Antibody Fv design against S-adenosylmethionine decarboxylase proenzyme

This site on the Alteromonadaceae S-adenosylmethionine decarboxylase proenzyme mixes charge with grease. A helix rich in glutamates also presents a tyrosine, an arginine and aliphatic side chains, and a strand beside it exposes backbone groups. A binder has to cover the nonpolar patches without stranding polar groups that give up their water. All structures and binding effects here, however believable, are computed rather than measured.

Target sequence: MRLVSQQASVKGKHLLINLYEAKHLTSCTYIEEQLERVVRLCGATLLDINIHSFGENQGVTGVAMLAESHISIHTWPENGFAAIDVFMCGDCDPENAVAPLEAAFEAKRIEVTCIHRGTVGNSEKALK

Starting Fv: VH: DVQLQESGPSLVKPSQTLSLTCSVTGDSVIAGSVSWIRKFPGNRLEYMGYVIGERKKYYNPSLKSRISITRDTSKNQYYLDLNSVTTEDTATYYCANRALSYWGQGTLVTVSA VL: DIVLTQSPATLSVTPGNSVSLSCRASQSVNNDLHWYQQKSHESPRLLIKYASTLESGIPSRFRGRGRGTRFRLSINSVETEDFGMYFCQQNQQTPWTFGGGTKLEIK

Co-folded model of the target and the binder:
Amino acid sequence: MRLVSQQASVKGKHLLINLYEAKHLTSCTYIEEQLERVVRLCGATLLDINIHSFGENQGVTGVAMLAESHISIHTWPENGFAAIDVFMCGDCDPENAVAPLEAAFEAKRIEVTCIHRGTVGNSEKALK
Amino acid sequence: DVQLQESGPSLVKPSQTLSLTCSVTGDSVIAGSVSWIRKFPGNRLEYMGYVIGERKKYYNPSLKSRISITRDTSKNQYYLDLNSVTTEDTATYYCANRALSYWGQGTLVTVSA
Amino acid sequence: DIVLTQSPATLSVTPGNSVSLSCRASQSVNNDLHWYQQKSHESPRLLIKYASTLESGIPSRFRGRGRGTRFRLSINSVETEDFGMYFCQQNQQTPWTFGGGTKLEIK
Repeated sequence: MRLVSQQASVKGKHLLINLYEAKHLTSCTYIEEQLERVVRLCGATLLDINIHSFGENQGVTGVAMLAESHISIHTWPENGFAAIDVFMCGDCDPENAVAPLEAAFEAKRIEVTCIHRGTVGNSEKALK
Repeated sequence: DVQLQESGPSLVKPSQTLSLTCSVTGDSVIAGSVSWIRKFPGNRLEYMGYVIGERKKYYNPSLKSRISITRDTSKNQYYLDLNSVTTEDTATYYCANRALSYWGQGTLVTVSA
Repeated sequence: DIVLTQSPATLSVTPGNSVSLSCRASQSVNNDLHWYQQKSHESPRLLIKYASTLESGIPSRFRGRGRGTRFRLSINSVETEDFGMYFCQQNQQTPWTFGGGTKLEIK
């Protein structure tokens, strides 16, 4: 008698965070510090982090690589805007990133969208 | 809150390795990355390096071939090793969180024959 | 390396008067400039982060301003506990560096 295996889908939460009228959008060291802090608040494990500046008083782009997935950021200081995504699986709490990021960048308005990743309907096979 | 405390020998002979420990207690969110800083006689401060996460480390190029910063997560301790010391390495050594908002009390290390 | 030049080296003041300390960077550090106080036999204490943000628990008589290459720390109505060394520090570019310090002393 052969057991029918079910394919399990990988689940993750992906937060898309838009920060408007935000400040502190040009400092690689500040942004790196804030992402490191957020990783710990979400219960994730930081593997590596790289932040790239596009020049003096220009925006930055960056990625924190996690054992549980990633956080990325891209900033437009000329518009006071930052786009952040927090993607985590496992026993992490990505929602814990929202308030600290709003505070760290002094955003006047924040939009958060949560998307569940990797959930697929079950499939079953029956054997006789 | 975070508390950091340096420990190690106060006297090291030239050519030996200076080894210090930073013990960290308190808020684990703040304690996850550590910097080492030293203050020379005459009030000159030098940033030595940091460790972040599992892999990211930075060492001041002036110390690069001599410095190692490591971590033991099971003990919440961070270590500074500085090889081949000379009398010019005499300083007060501090550990701090990476934001440099919490500092240990400092430990004076004298390098003398 | 980014050199931070602090002036004056020593500043004598009568308590109750106000002072301003300078830090000049050899190249732009944007707002990645921080101010520390260090009293005799104590560890440095962060006063101002990112040029102008007051650290929690620091009295409001401390104020920072500046961007780019020129920064100032102001102390309104100096109190006796304010005497000591003051350092600026930049973390915009590695190696991170400190200024040479300003000693604030009683006149």

Numbering is sequential along each chain and follows no antibody scheme. Binder residues are marked VH or VL, and unmarked residues belong to the target. Each variant is compared with the template, the best design so far, which at first is the starting Fv.

Variant 1. In VH S28T/I52Y with VL S28Y/Y50F, VH Ser28 starts with a backbone hydrogen bond to Arg40, and VH Ile52 rests against Glu36. VL Ser28 hydrogen-bonds to Glu56, while VL Tyr50 lies on Tyr30 and hydrogen-bonds to Glu33. The thing to know about this set is that it greatly weakens the predicted interaction. No reliable complex emerges, so the loss cannot be traced to one substitution.

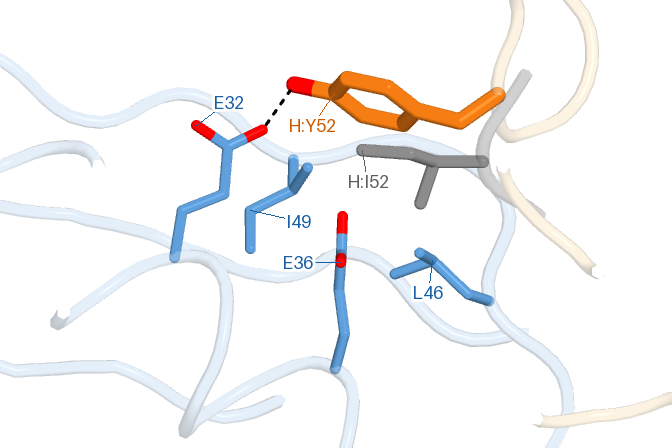
VH I52Y near Glu32, Glu36, Leu46 and Ile49, with the old side chain gray, the new one orange and target residues blue. Here and below, any dashes link polar atoms that lie close in one sampled model; only those that persist from model to model count as bonds in the text.

Variant 2. VH V29Y/I52H/A99R comes with VL Y50H. VH Val29 sits against Arg37, Arg40 and Leu41, VH Ile52 meets Glu36, VH Ala99 grazes Glu33, and VL Tyr50 engages Tyr30 and Glu33. Predicted binding with these substitutions worsens sharply. The Fv finds no convincing placement. Larger side chains may crowd the helix, though none is tested alone.

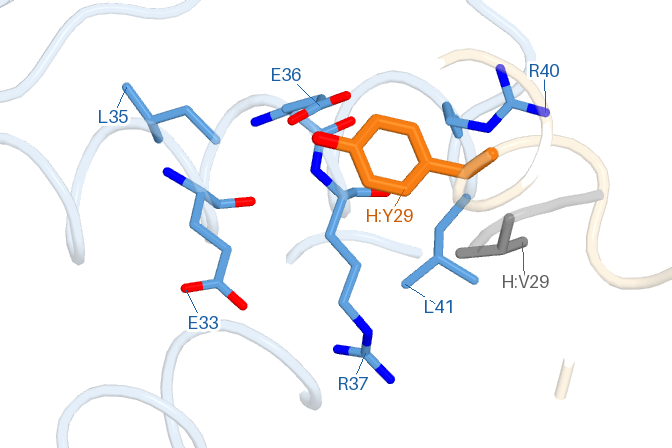
VH V29Y, overlaid on the template's pose, near Glu36, Arg37, Arg40 and Leu41.

Variant 3. VH R98F with VL Y50Q replaces a CDR-H3 arginine that forms a salt bridge with Glu32, and the CDR-L2 tyrosine that contacts Tyr30 and Glu33. Note on this pair: predicted binding goes up greatly, and the variant becomes the template. VH Phe98 spreads across Thr29, Glu32 and Glu33, while VL Gln50 keeps the Tyr30 contact without the hydrogen bond to Glu33. Elsewhere, VH Ser33 loses its bond to Glu36, and VH Arg71 no longer sits near the like-charged Arg40. A ring covering the glutamates' methylene groups may be worth more than an exposed salt bridge, but the two substitutions share the credit.

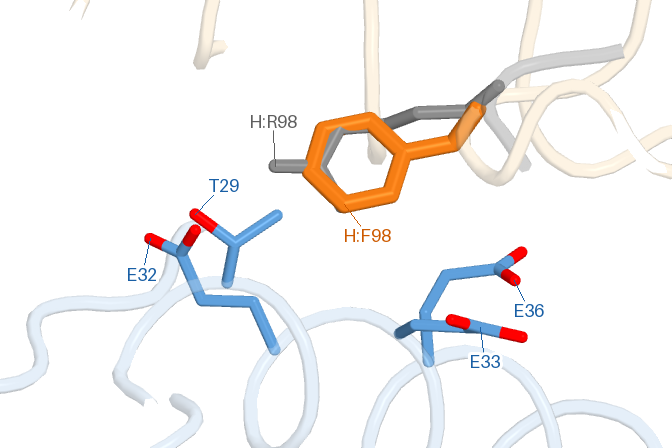
VH R98F beside Thr29, Glu32, Glu33 and Glu36.

Variant 4. VH I52N/F98L with VL N30S/N91L alters VH Ile52, against Glu36, and VH Phe98, over Thr29, Glu32 and Glu33. VL Asn30 skims Thr26, Glu56 and Asn57, and VL Asn91 holds Thr29 through a backbone hydrogen bond. The thing to know about this combination is that it severely weakens the modelled interaction. Its binding mode is unresolved, and reduced nonpolar cover of the helix is only one possible cause.

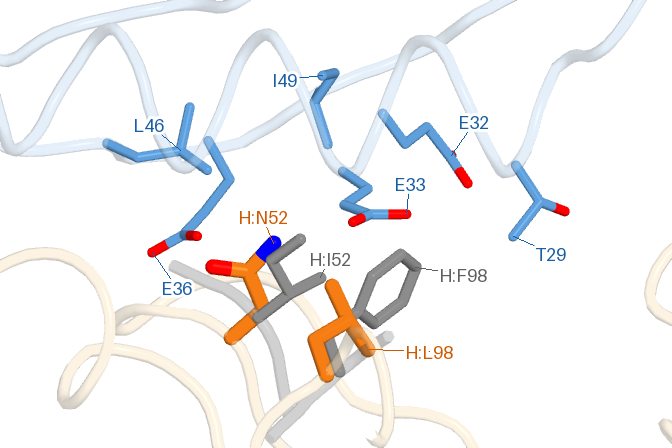
VH I52N/F98L, overlaid on the template's pose, with Thr29, Glu32, Glu33, Glu36, Leu46 and Ile49.

Variant 5. The substitutions are VH V29I/G53E/E54G and VL T53I. VH Val29 contacts Arg40 and Leu41, VH Gly53 lies just off Leu46 and Leu47, and VH Glu54 touches Thr45 and Leu47 and pairs backbones with Leu46. VL Thr53 brushes His24 and Glu106. Binding with this set is predicted to fall steeply, and no dependable structure results. Moving the glycine along CDR-H2 might disturb the loop's pairing with the target backbone.

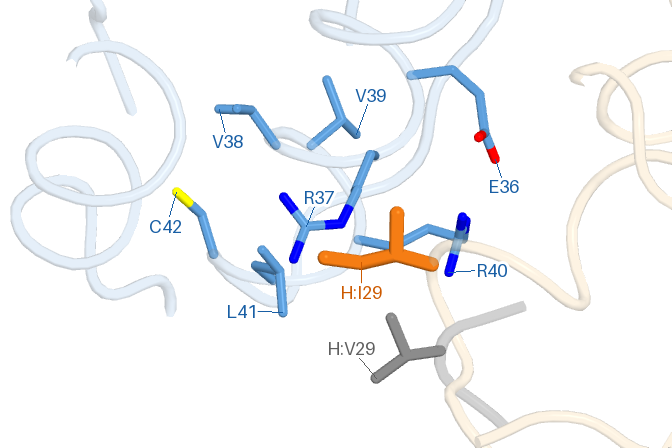
VH V29I, overlaid on the template's pose, along the stretch from Glu36 to Cys42.

Variant 6. In VH I30L/G32P/F98L with VL W96F, VH Ile30 only grazes Arg40, as VH Gly32 does Glu36 and Arg40. VH Phe98 covers Thr29, Glu32 and Glu33, and VL Trp96 leans on Thr29. Note on these substitutions: computed binding goes far down. The complex is too uncertain to interpret, although shrinking both rings near Thr29 and stiffening CDR-H1 are plausible costs.

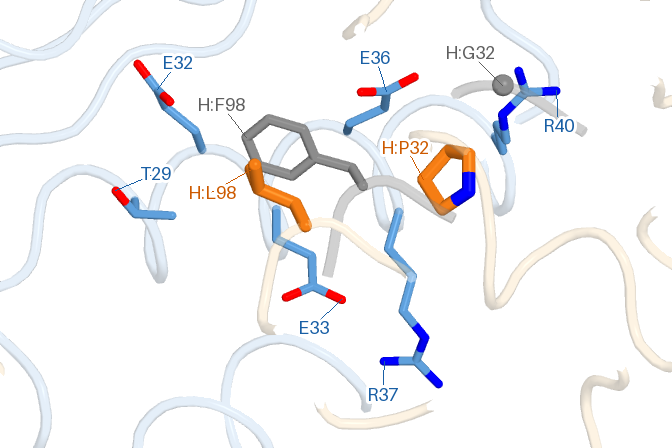
VH F98L/G32P with Thr29, Glu32, Glu33, Glu36, Arg37 and Arg40.

Variant 7. VH G32D with VL S28Y changes the glycine lying lightly against Glu36 and Arg40, and the serine hydrogen-bonded to Glu56. The thing to know about this pair is that it strongly weakens the expected interaction. Again no trustworthy arrangement appears. The aspartate might be repelled by Glu36, but VL S28Y, also present in variant 1, could equally be responsible.

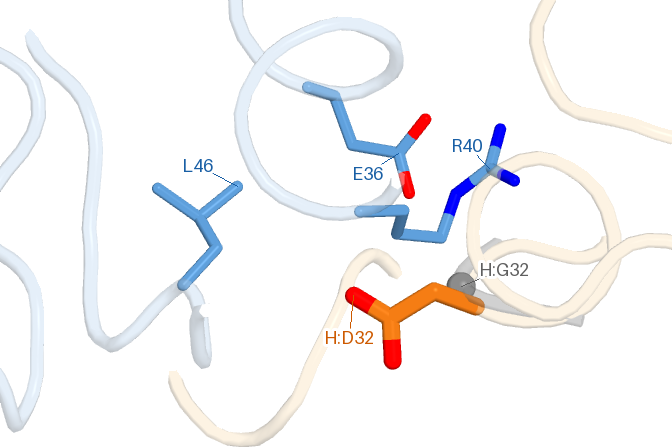
VH G32D, overlaid on the template's pose, near Glu36, Arg40 and Leu46.

Variant 8. VH V29H with VL N30W replaces the valine that rests on Arg40 and Leu41, bonding to Arg40 through its backbone, and an asparagine that skims Thr26, Glu56 and Asn57. Modelled binding with this pair worsens greatly. VH His29 retains only Leu41, while VL Trp30 reaches Ser53, Gly55 and Glu56. VL Asp32 loses its hydrogen bond to Ser27, and VL Gln50 leaves Tyr30, which suggests that the added bulk shifts the Fv off existing contacts.

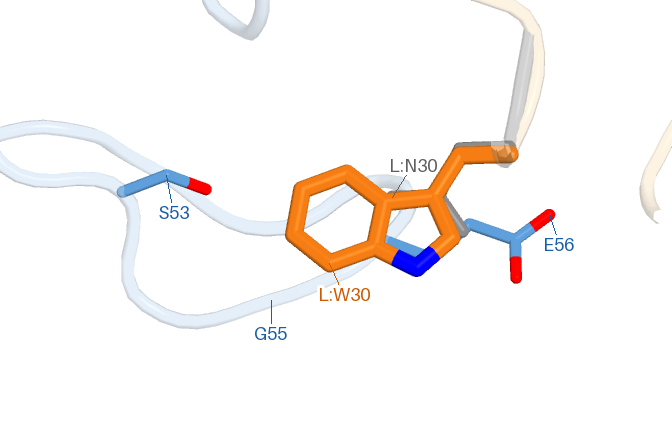
VL N30W near Ser53, Gly55 and Glu56, with the earlier binder overlaid on the new pose.

Variant 9. VL Q50I replaces the glutamine lying against Tyr30. Note on Q50I: predicted binding goes up, and this becomes the template. VL Ile50 touches both His24 and Tyr30, and VH Ile52 gains contact with Glu32. The gain belongs to this single substitution, probably because a branched hydrocarbon fits against the two rings without an amide to desolvate.

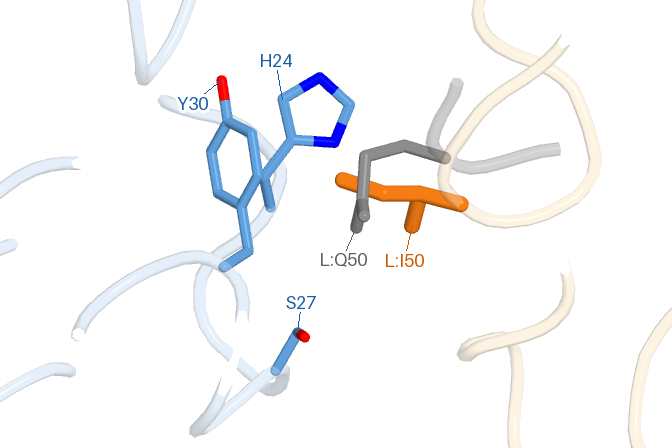
VL Q50I beside His24, Ser27 and Tyr30.

Variant 10. VH A99Y/S101K changes an alanine now resting on Glu33 and a serine at the fringe of the same glutamate. The thing to know about A99Y/S101K is that it greatly weakens the computed interaction. VH Tyr99 still meets only Glu33, and VH Lys101 finds no lasting partner despite its complementary charge. VH Ile52 trades Glu32 for Leu46. The larger residues seem to add little, though the contacts do not explain so large a loss.

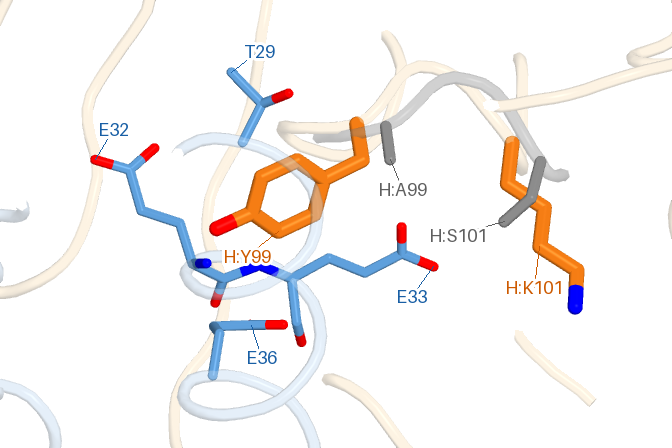
VH A99Y/S101K near Thr29, Glu32, Glu33 and Glu36.

Variant 11. VH V29N/G32Q/A99G comes with VL T53S. In this template VH Val29 has no persistent contact, VH Gly32 makes a backbone hydrogen bond to Glu36, VH Ala99 rests on Glu33, and VL Thr53 brushes His24 and Glu106. Predicted binding with this set improves, and all four substitutions enter the template. VH Asn29 hydrogen-bonds to the Arg40 backbone. VH Gln32 lies along Glu36, Val39, Arg40 and Leu46 and bonds to the backbones of Ala44 and Leu46, while VH Gly99 and VL Ser53 remain marginal. VH Ser33 regains Glu36 and VL Lys49 forms a salt bridge with Glu33, though VL Ser28 loses Glu56. Neutral amides satisfying backbone groups are the likeliest explanation, but neither is tested alone.

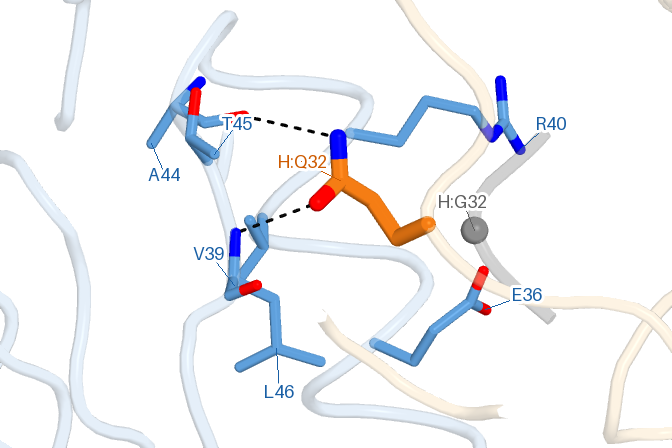
VH G32Q among Glu36, Val39, Arg40, Ala44, Thr45 and Leu46.

Variant 12. VL K49W/N91T replaces the framework lysine that touches Tyr30 and pairs with Glu33, and the asparagine whose backbone bonds to Thr29. Note on K49W/N91T: expected binding drops a long way. VL Trp49 lies on Tyr30 and Glu33 without the salt bridge, and VL Thr91 hydrogen-bonds to Thr29 without the former backbone bond. New bonds from VH Asn97 and VH Gly99 to Glu33 do not compensate. Either the indole's bulk or the altered hold on Thr29 could be the cause.

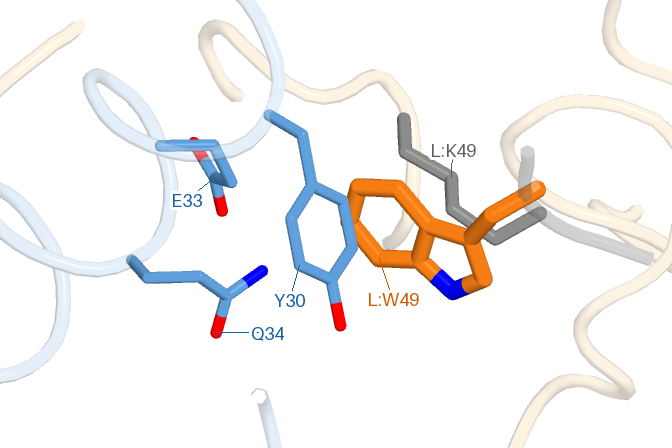
VL K49W beside Tyr30, Glu33 and Gln34.

Variant 13. VH S33P replaces the serine that touches and hydrogen-bonds to Glu36. The thing to know about S33P is that it weakens the predicted interaction. VH Pro33 makes no stable contact, VH Gln32 slips off Glu36 and Val39, and VH Asn29 now bonds to Arg40 through its own backbone instead. Proline cannot donate a hydrogen bond and probably also reshapes CDR-H1.

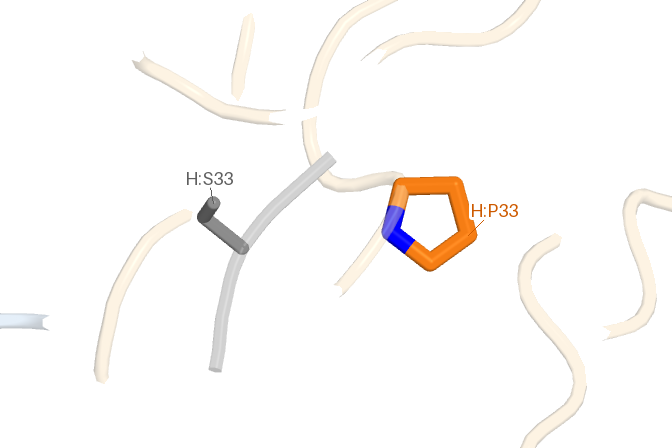
VH S33P, with the earlier binder overlaid on the new pose and no target residue close enough to draw.

Variant 14. VH I30D/F98H changes the isoleucine grazing Arg40 and the phenylalanine spanning Thr29, Glu32 and Glu33. Computed binding with I30D/F98H worsens. VH Asp30 forms no salt bridge with Arg40. VH His98 keeps both glutamates and hydrogen-bonds to Glu32, but gives up Thr29. VH Asn29 also loses Arg40, and VH Gln32 loses Glu36, so the cost may lie in the smaller, polar ring or in a disturbed CDR-H1.

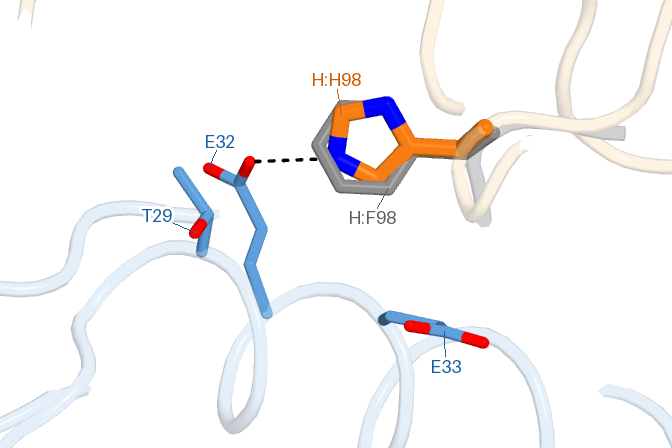
VH F98H beside Thr29, Glu32 and Glu33.

Variant 15. VH G53S adds a side chain to the CDR-H2 glycine just off Leu46 and Leu47. Note on G53S: modelled binding goes down sharply. VH Ser53 touches both leucines and bonds to the Leu47 backbone, but VH Asn29 loses its bond to Arg40 and VH Gln32 leaves Glu36 and Val39. Even a small side chain here seems to pry CDR-H1 from the helix, or the loop may need a conformation that suits glycine.

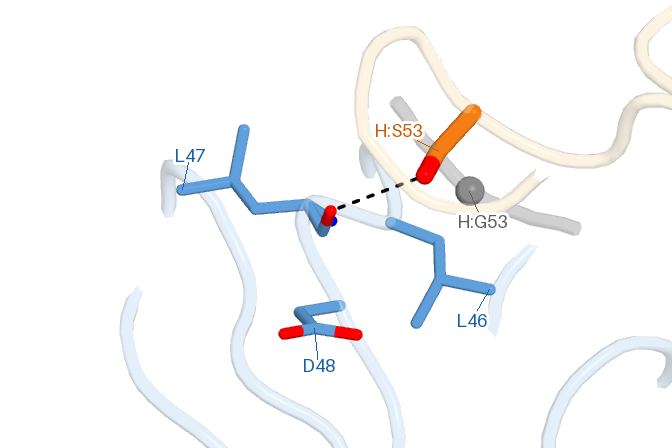
VH G53S next to Leu46, Leu47 and Asp48.

Variant 16. VL K49F replaces the lysine that lies on Tyr30 and forms a salt bridge with Glu33. The thing to know about K49F is that it leaves the predicted interaction about the same, so the template keeps its lysine. VL Phe49 contacts His24 and Tyr30, and VH Ser101 picks up a hydrogen bond to Glu33. The salt bridge appears replaceable, so its loss alone is unlikely to explain variant 12.

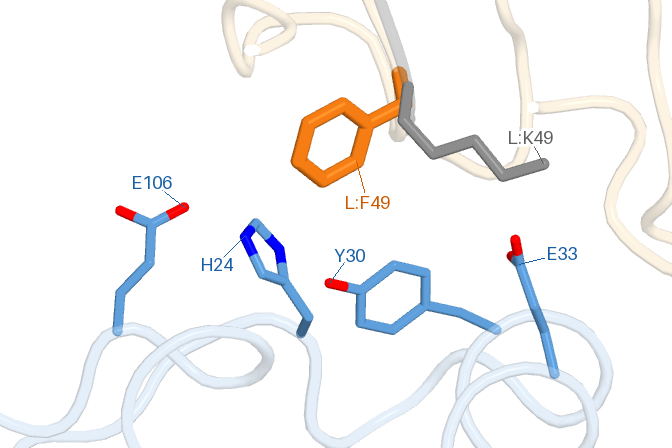
VL K49F with His24, Tyr30, Glu33 and Glu106.

Variant 17. VH Y102W enlarges a CDR-H3 tyrosine that only just reaches Arg40. Predicted binding with Y102W holds, and the template is unchanged. VH Trp102 rests against Arg40, but this contact, probably peripheral and exposed, brings no clear benefit.

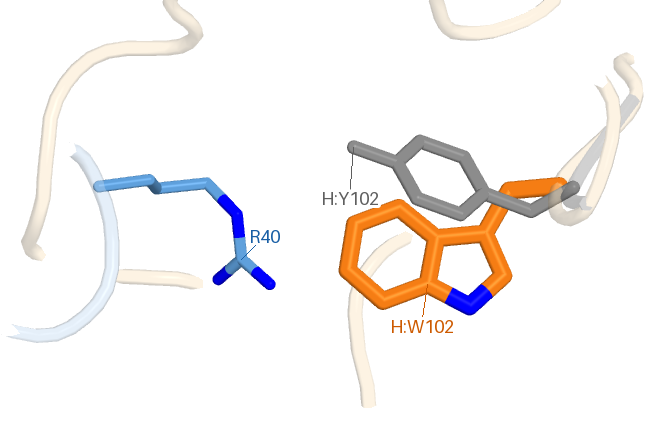
VH Y102W beside Arg40.

The best design is variant 11, carrying VH V29N/G32Q/R98F/A99G and VL Y50I/T53S. It is predicted to bind far better than the starting Fv, with a confidently modelled interface.

Final Fv: VH: DVQLQESGPSLVKPSQTLSLTCSVTGDSNIAQSVSWIRKFPGNRLEYMGYVIGERKKYYNPSLKSRISITRDTSKNQYYLDLNSVTTEDTATYYCANFGLSYWGQGTLVTVSA VL: DIVLTQSPATLSVTPGNSVSLSCRASQSVNNDLHWYQQKSHESPRLLIKIASSLESGIPSRFRGRGRGTRFRLSINSVETEDFGMYFCQQNQQTPWTFGGGTKLEIK

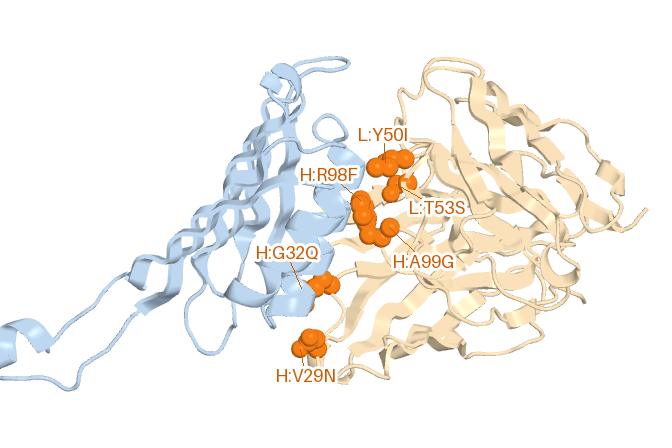
The whole final complex, with the target pale blue, the binder pale orange and side chains that differ from the start as orange spheres.

For this target, the predictions favor nonpolar cover at one end of the helix and neutral hydrogen bonding at the other. VH Phe98 spans Thr29, Glu32 and Glu33, supported at Thr29 by VL Asn91 and VL Trp96. VL position 50 does better with isoleucine than glutamine against His24 and Tyr30, and VL position 49 accepts lysine or phenylalanine. In CDR-H1, the favored design has amides at VH positions 29 and 32 reaching target backbone, and a hydroxyl at VH position 33 for Glu36. CDR-H2 pairs with the backbone of Leu46 and Leu47, with VH Ile52 providing nonpolar contact and glycine preferred at VH position 53. Salt bridges from VH Asp27 to Arg40 and from VH Lys56 to Glu32 complete the interface, though neither is tested by substitution.

The predictions argue against proline at VH position 33, against even serine at VH position 53 and, less directly, against bulk at VH positions 29 and 99 or VL positions 28 and 30. They give no support to adding a charge merely because an opposite one lies nearby, or to gaining a local contact at the expense of CDR-H1's hold on the helix.